The target is GvpU, a gas vesicle protein from Salimicrobium; the sequence used may be just one domain of it.

Target: MDDILETYVKTANHHDFSIDLTLQMKGALVTGTLTSAYDYLSSTSHLFENGDDVSQEISEKFEEAAEGTKNQEHDHYSFIHLKDAKIYVADSATPEEGGVYWRGRLDQVDAYFLGKIEVED

Starting minibinder, 79 residues: RRVRIYLRIKVKKVPEEVEERVERLEDKGNIKIEETDDGVVISFEYYDDDDDDEDEIAAEIEALVLEIIKFLDDEDDDE

A model of the two together, with the target as the first chain:
């Protein structure tokens, strides 16, 4: 159990705090900016808000979940959330341009370091 | 092929001691501290083929991050 990484996650969920970092998971590197569960869920909610009735219902569920994170008092977190994230397998990034909101399990992180990476040709 | 590592830390505020330490590190190169309307941004950049001195600066930055986190937690800022 990596208490330092969990500390970063807790801080991002409880404070207005973000930090760039890179995670090693299952043979890939996931590089991005640590963010809160609220930010992840709220941003995901916005992807559905202008769609049909089913999409709008999905949007409401994500927003309800986002609001629920404000009332949570966790000393332990199961997930880590990143924004502007890229996934590197070898030297190939997905996406090639920009980034995505990304969510992963903390217990699946093999290693990490501070900072985002960019492979330059 | 080179790998660039860049690190931005965004936080509402930092202790004065941390700000002073970052300002001293600015003389060594690729670290900066900037105050913005929304808080403070500390940024640092290096390449994977840089000298060992960059590794020492990176280690000091990790210590600073933990001090910032301790400061935020001690303020009990849950608004």
């Amino acid at each position: 159990m990596d208490d330092i990484l969990e500390t970063y996650v807790k801080t991002a969920n409880h404070h207005d705090f973000s930090i760039d970092l890179t995670l090693q998971m299952k043979g890939a590197l996931v590089t991005g900016t640590l963010t809160s569960a609220y930010d992840y869920l709220s941003s995901t909610s916005h992807l559905f808000e202008n769609g049909d009735d089913v999409s709008q219902e999905i949007s409401e569920k994500f927003e309800e979940a986002a609001e629920g994170t404000k009332n949570q008092e966790h000393d332990h977190y199961s997930f880590i959330h990143l924004k502007d994230a890229k996934i590197y397998v070898a030297d190939s990034a997905t996406p090639e341009e920009g980034g995505v909101y990304w969510r992963g399990r903390l217990d699946q992180v093999d290693a990490y370091f501070l900072g985002k990476i960019e492979v330059e040709d | 092929r080179r790998v660039r590592i860049y690190l931005r830390i965004k936080v509402k505020k930092v202790p004065e001691e941390v700000e002073e330490r970052v300002e001293r590190l600015e003389d060594k190169g690729n670290i900066k501290i900037e105050e913005t309307d929304d808080g403070v941004v500390i940024s640092f950049e290096y390449y994977d083929d840089d000298d060992d001195d960059e590794d020492e600066i990176a280690a000091e930055i990790e210590a600073l991050v933990l001090e910032i986190i301790k400061f935020l937690d001690d303020e009990d800022d849950d608004e």

The site spans a target helix bearing Tyr8 and Thr11, and target strands around Phe17 to Asp20 and Leu114 to Glu120. The binder's first strand pairs with those strands, while its second helix lies against the target helix. All structures and binding effects here are computed, not measured, and may be mistaken. Each trial mutates the current lead, initially the starting binder.

## Trial 1

Q: What comes of methionine in place of Arg4, tryptophan in place of Tyr6, serine in place of Arg8 and leucine in place of Asp73?

A: Predicted affinity is lower. The strand keeps its backbone pairing, but position 4 loses its salt bridges to target Glu118 and Glu120, and position 6 stops packing on target Lys116. Leu73 trades a hydrogen bond to target His15 for contact with target Lys10.

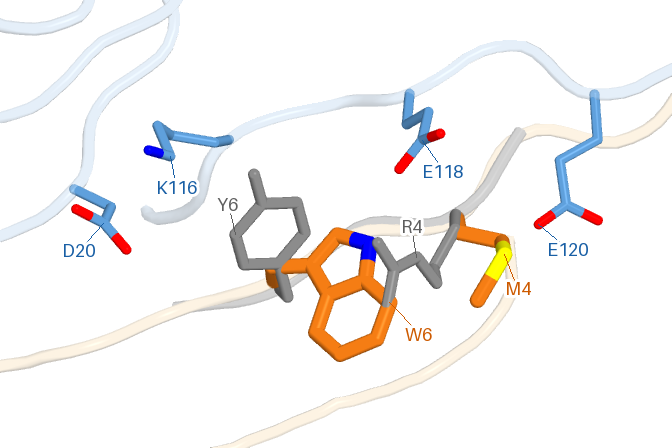
Methionine in place of Arg4 and tryptophan in place of Tyr6 near target Lys116, Glu118 and Glu120, with old side chains gray, new ones orange and target residues blue. Dashes in these pictures mark polar contacts in a single prediction; the description keeps to bonds found in a majority of the models.

## Trial 2

Q: How does the binder fare with glycine in place of Arg4, histidine in place of Arg8 and tyrosine in place of Val65?

A: It takes a large predicted loss. His8 adds contact with target Asp20, but Gly4 cannot form salt bridges and may loosen the strand. On the helix, Tyr65 gives up valine's packing against target Tyr8 and only grazes target Ile19, suggesting the ring is too bulky.

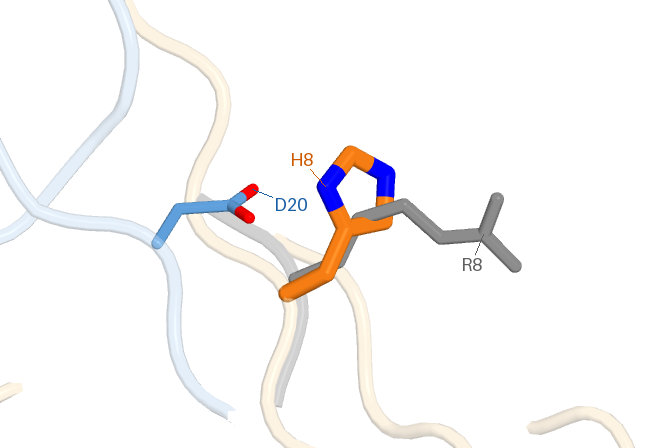
Histidine in place of Arg8, beside target Asp20.

## Trial 3

Q: What about glutamine in place of Arg1, tryptophan in place of Arg4, threonine in place of Ile9 and proline in place of Val11?

A: Predicted affinity is much lower. The binder shifts, and the backbone at position 4 pairs with target Lys116 instead of Glu118. Position 1 leaves target Asp91, while positions 9 and 11 lose their hydrophobic hold on target Ile19 and Phe17. Proline, a poor strand former, may contribute.

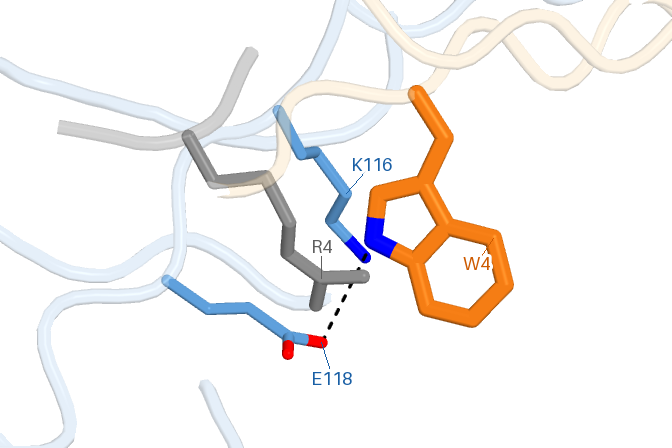
Tryptophan in place of Arg4 near target Lys116 and Glu118, with the old binder overlaid on the new pose.

## Trial 4

Q: What follows from methionine in place of Leu7, tryptophan in place of Ile69, and asparagine in place of both Leu72 and Asp73?

A: A large predicted loss follows. Met7 retains most of leucine's contacts, and Trp69 adds a hydrogen bond to target Thr11. However, the asparagines lose the contacts with target His15 and Phe17, probably leaving that aromatic patch less well covered.

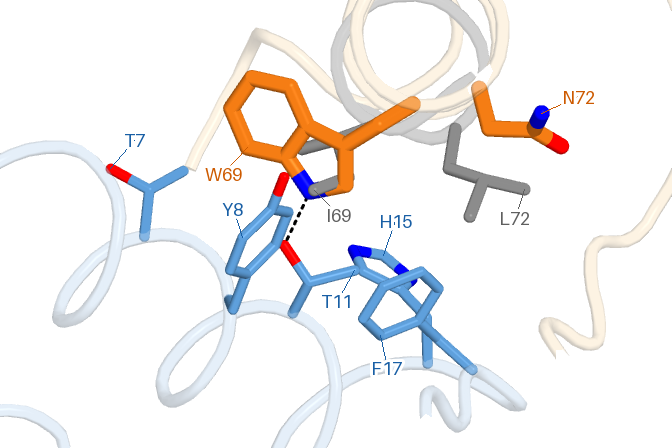
Tryptophan in place of Ile69 and asparagine in place of Leu72, near target Thr11, His15 and Phe17.

## Trial 5

Q: What happens with phenylalanine in place of Leu7, leucine in place of both Val11 and Ile69, and valine in place of Leu66?

A: Predicted affinity is lower. Leu11 still meets target Phe17 and Val66 settles against target Tyr8, but Phe7 loses target Ile19 and Leu69 loses target Thr7. Binder Val65 also comes away from its partners, so shape appears to matter even among hydrophobic residues.

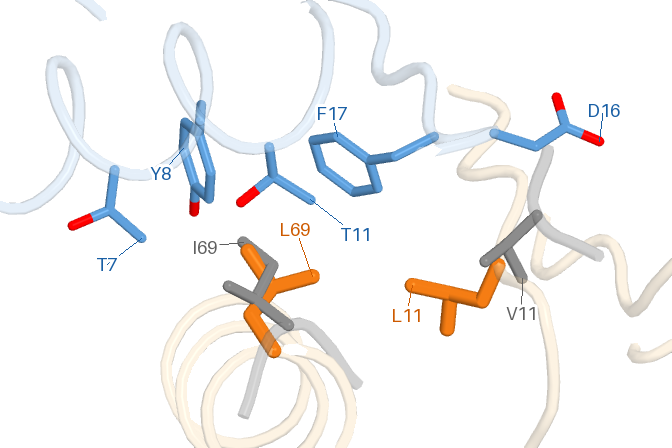
Leucine in place of Ile69 and Val11, near target Thr7, Tyr8, Thr11 and Phe17.

## Trial 6

Q: What is the effect of leucine in place of both Arg1 and Val11, phenylalanine in place of Arg4 and glutamine in place of Arg8?

A: The effect is a predicted loss. Packing and backbone pairing survive, but the salt bridges to target Asp91, Glu118 and Glu120 disappear. Phe4 rests on target Glu120 without complementing its charge. Removing so much positive charge beside an acidic surface may be the cost.

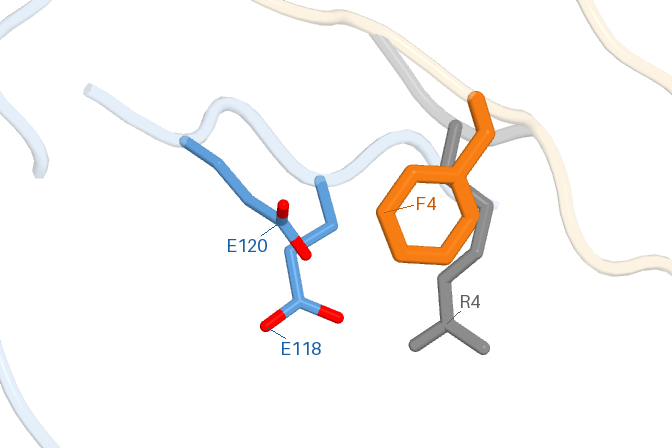
Phenylalanine in place of Arg4, beside target Glu118 and Glu120.

## Trial 7

Q: How do leucine in place of Val3, aspartate in place of Arg8 and tryptophan in place of Val65 turn out?

A: They give much lower predicted affinity. Leu3 gains contact with target Val119, but Asp8 sits close to target Asp20, where like charges should repel. Trp65, like tyrosine before it, fails to keep the packing on target Tyr8.

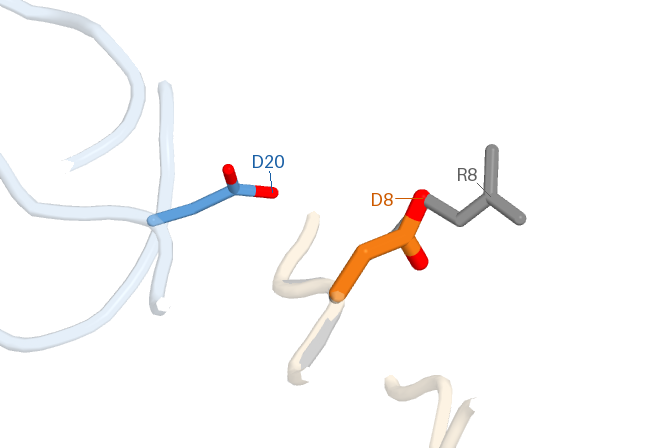
Aspartate in place of Arg8, beside target Asp20.

## Trial 8

Q: What about asparagine in place of Tyr47, phenylalanine in place of Glu62 and glutamate in place of Val65?

A: The predicted loss is large. Position 47 had little contact to lose, but Phe62 leaves target Leu114. Glu65 hydrogen-bonds to target Tyr8 and Tyr112 while abandoning Ile19, and binder Ile69 loses target Thr11 and Phe17. A charge in this hydrophobic area plausibly unseats the helix.

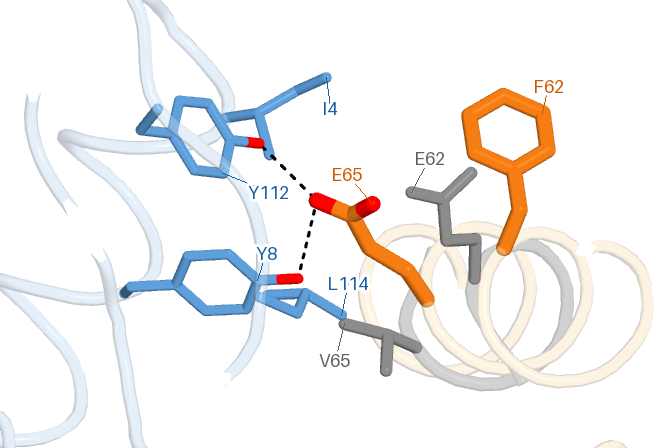
Glutamate in place of Val65 and phenylalanine in place of Glu62 near target Tyr8, Tyr112 and Leu114, with the old binder overlaid on the new pose.

## Trial 9

Q: What results from tryptophan in place of Arg8, with tyrosine in place of Arg1, Ile9 and Lys10?

A: Predicted affinity is far lower. Backbone bonds to target Ser18, Asp20, Lys116, Glu118 and Glu120 vanish, as does position 9's packing on target Ile19. Consecutive large rings may keep the strand from seating.

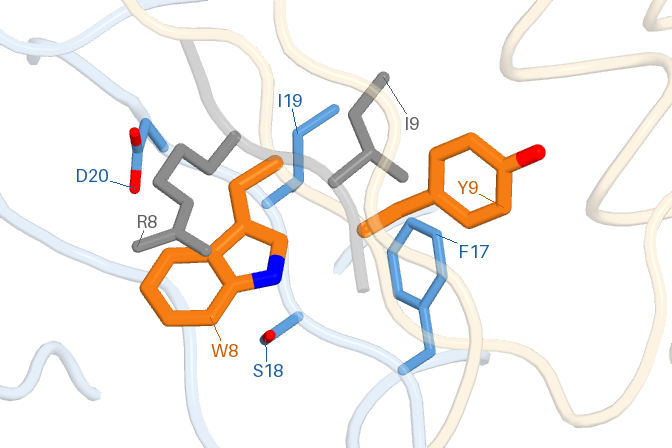
Tryptophan in place of Arg8 and tyrosine in place of Ile9, near target Phe17, Ser18, Ile19 and Asp20.

## Trial 10

Q: How does the binder respond to glutamine in place of both Arg2 and Glu62, phenylalanine in place of Leu7 and glycine in place of Arg8?

A: It shows a predicted loss. Positions 2 and 8 keep their backbone bonds, but Phe7 no longer packs on target Asp20 and Gln62 only brushes target Leu114. Glycine's flexibility may also make the strand costlier to order.

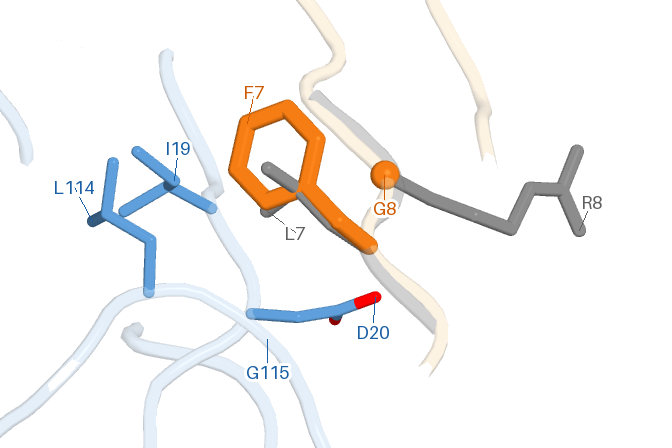
Phenylalanine in place of Leu7 and glycine in place of Arg8, near target Ile19, Asp20, Leu114 and Gly115.

## Trial 11

Q: What comes of serine in place of Arg1, valine in place of Ile5 and lysine in place of Arg8?

A: Predicted affinity is higher, and this becomes the current lead. Val5 packs on target Gly115, which isoleucine only skimmed, perhaps because the smaller side chain sits closer. Lys8 preserves the bonds to target Asp20. Ser1 gives up the salt bridge to target Asp91, so that pairing seems dispensable. No mutation can be credited alone.

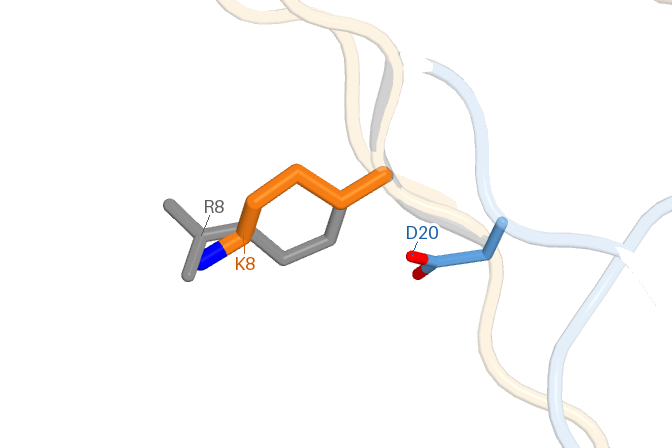
Lysine in place of Arg8, beside target Asp20.

## Trial 12

Q: What happens with tyrosine in place of Arg2, alanine in place of Ile9, glutamine in place of Val65 and glutamate in place of Asp73?

A: The result is a predicted loss. The strand slides, pairing Tyr2 with target Glu118 rather than Glu120. Ala9 loses target Ile19, Gln65 loses target Tyr8 and Phe17, and Glu73 makes no bond to target His15. Weaker hydrophobic anchoring may permit the slip.

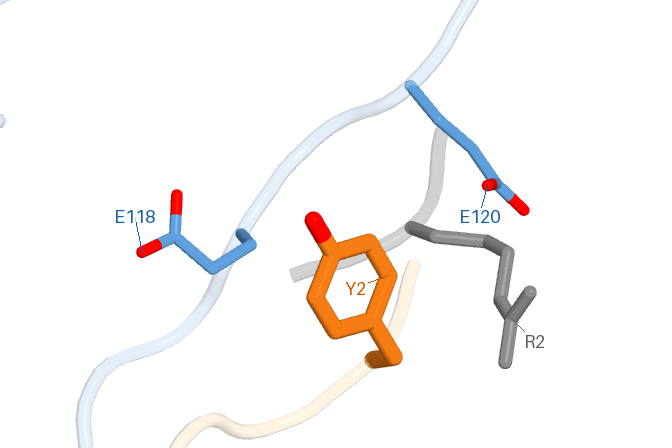
Tyrosine in place of Arg2 near target Glu118 and Glu120, with the old binder overlaid on the new pose.

## Trial 13

Q: What about leucine in place of Ile9, isoleucine in place of Glu62 and glutamine in place of Leu72?

A: Predicted affinity is lower. Leu9 reaches target Phe17 as well as Ile19, and Gln72 still lies against target His15. The clearest casualty is position 62's packing on target Leu114, though the contacts explain this result only partly.

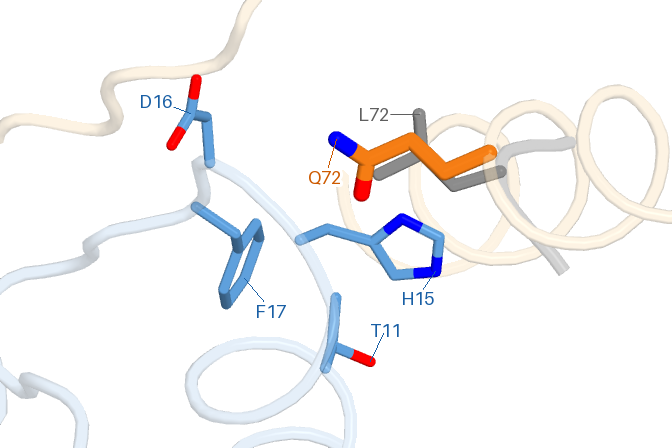
Glutamine in place of Leu72, near target His15 and Phe17.

## Trial 14

Q: What follows from asparagine in place of Arg4, glutamate in place of Leu7 and arginine in place of Tyr47?

A: Predicted affinity is essentially unchanged, and the current lead stays. Arg4 has no steady salt bridge to lose in this lead, and Asn4 hydrogen-bonds to target Glu120. Glu7 bonds to the backbone of target Asp20 and Gly115, perhaps offsetting its nearness to Asp20's charge and its lost packing on target Ile19 and Leu114. Arg47 stays clear of the target.

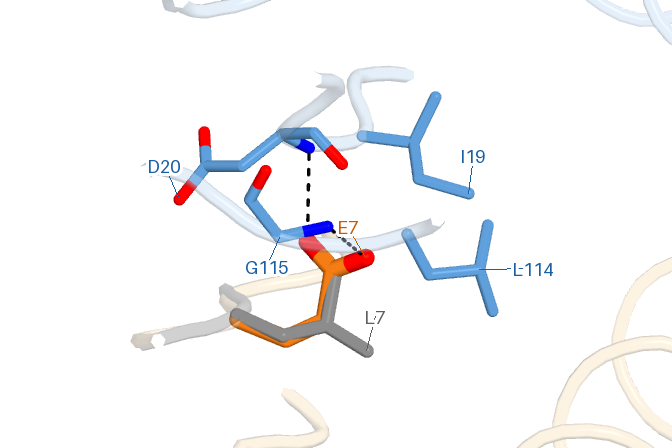
Glutamate in place of Leu7, among target Ile19, Asp20, Leu114 and Gly115.

## Trial 15

Q: How do glutamate in place of Ser1, methionine in place of Val11 and asparagine in place of Glu62 fare?

A: They bring a predicted loss. Glu1 touches target Val119 but probably meets repulsion from target Asp91 and Asp121. Met11 and Asn62 keep only faint contact with target Phe17 and Leu114, respectively.

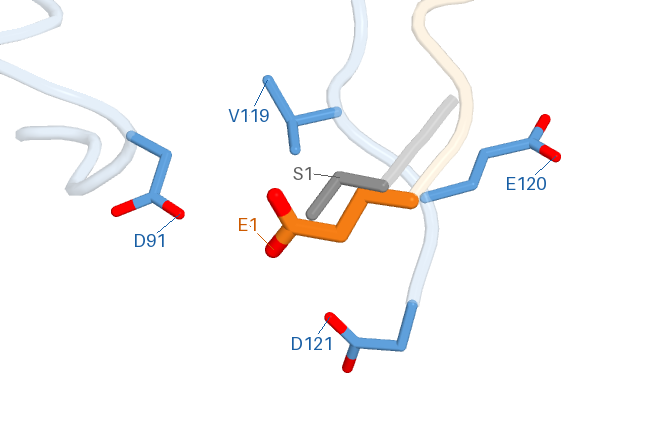
Glutamate in place of Ser1, near target Asp91, Val119 and Asp121.

## Trial 16

Q: What is the effect of methionine in place of both Leu7 and Ile69, proline in place of Lys10 and glutamate in place of Asp76?

A: Predicted affinity is much lower. Met69 keeps isoleucine's partners and Glu76 hydrogen-bonds to target His15, but the strand slips out of register and Met7 holds only target Ile19. Pro10 lacks a backbone amide hydrogen, which likely explains its lost pairing with target Ser18.

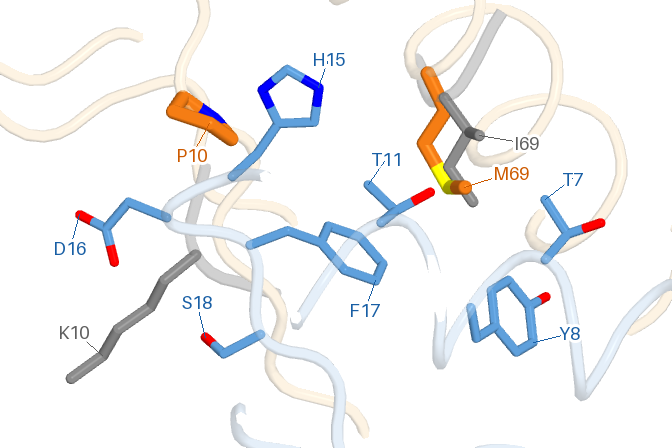
Methionine in place of Ile69 and proline in place of Lys10, near target Tyr8, Thr11, Phe17 and Ser18.

## Trial 17

Q: What results from valine in place of Lys8, lysine in place of Glu20, methionine in place of Ala58 and phenylalanine in place of Asp73?

A: There is a predicted gain, making this the current lead. Met58 reaches target Leu114, which alanine did not. Phe73 exchanges a hydrogen bond to target His15 for broad packing on target Lys10, Thr11, His14 and His15. Strand-friendly Val8 keeps the backbone bonds to target Asp20, while binder Lys20 lies outside the interface. The added burial probably helps, though no mutation is tested alone.

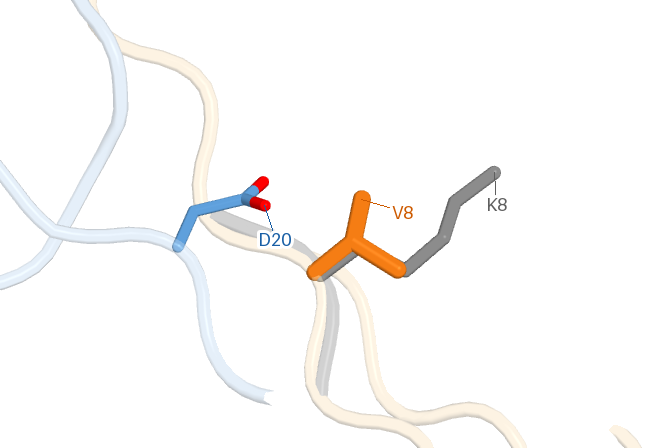
Valine in place of Lys8, beside target Asp20.

## Trial 18

Q: What happens with arginine in place of Lys10, glutamate in place of Val41 and isoleucine in place of Val65?

A: No clear change in affinity is predicted, so the current lead stands. Arg10 keeps the backbone bond to target Ser18, and position 41 remains away from the target. Ile65 packs on target Tyr8, Phe17 and Ile19 just as valine does.

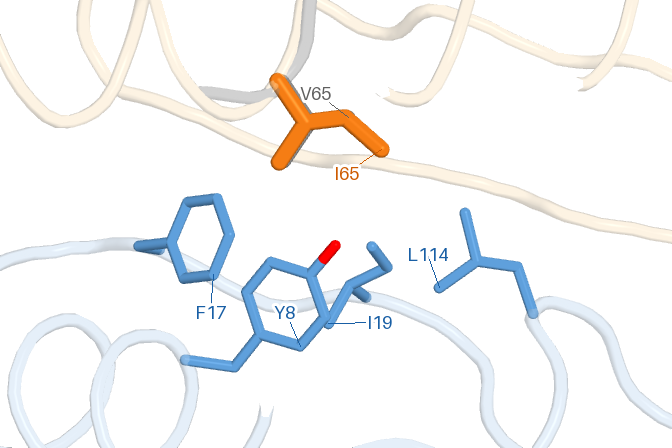
Isoleucine in place of Val65, near target Tyr8, Phe17 and Ile19.

## The final design

The best design overall comes from trial 17 and carries the mutations of trial 11. It differs from the start at Ser1, Val5, Val8, Lys20, Met58 and Phe73, with higher predicted affinity and a confidently modelled interface.

Final binder: SRVRVYLVIKVKKVPEEVEKRVERLEDKGNIKIEETDDGVVISFEYYDDDDDDEDEIMAEIEALVLEIIKFLFDEDDDE

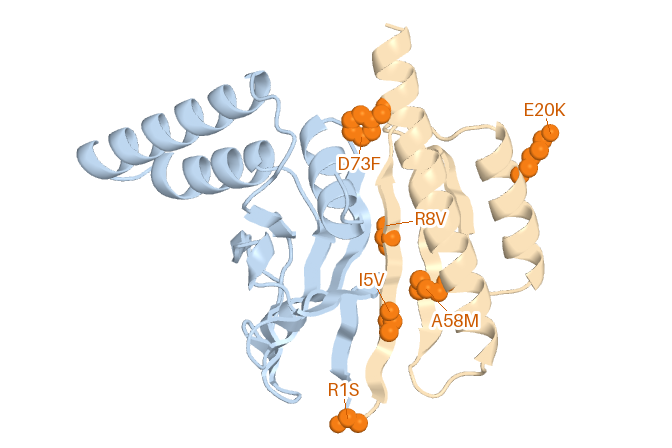
The final complex, with the target pale blue, the binder pale orange and side chains that differ from the start as orange spheres.

## What this target wants

The predictions favor a binder strand whose even positions, 2 through 12, pair by backbone with target Glu120, Glu118, Lys116, Asp20, Ser18 and Asp16. Between them, valines at 3, 5 and 11 cover target Ile117, Gly115 and Phe17, while Leu7 and Ile9 meet target Ile19. Position 7 also tolerates glutamate in one combination, and position 8 needs no positive charge.

On the binder helix, they favor valine or isoleucine at 65 and isoleucine at 69 against target Tyr8 and Phe17, Met58 and Glu62 against target Leu114, and Leu72 and Phe73 around target His15.

They disfavor proline, glycine or a run of large rings in the strand, acidic residues at 1 and 8 beside the target's aspartates, and bulky or polar residues at 65. Because every trial combines mutations, these preferences remain inferences.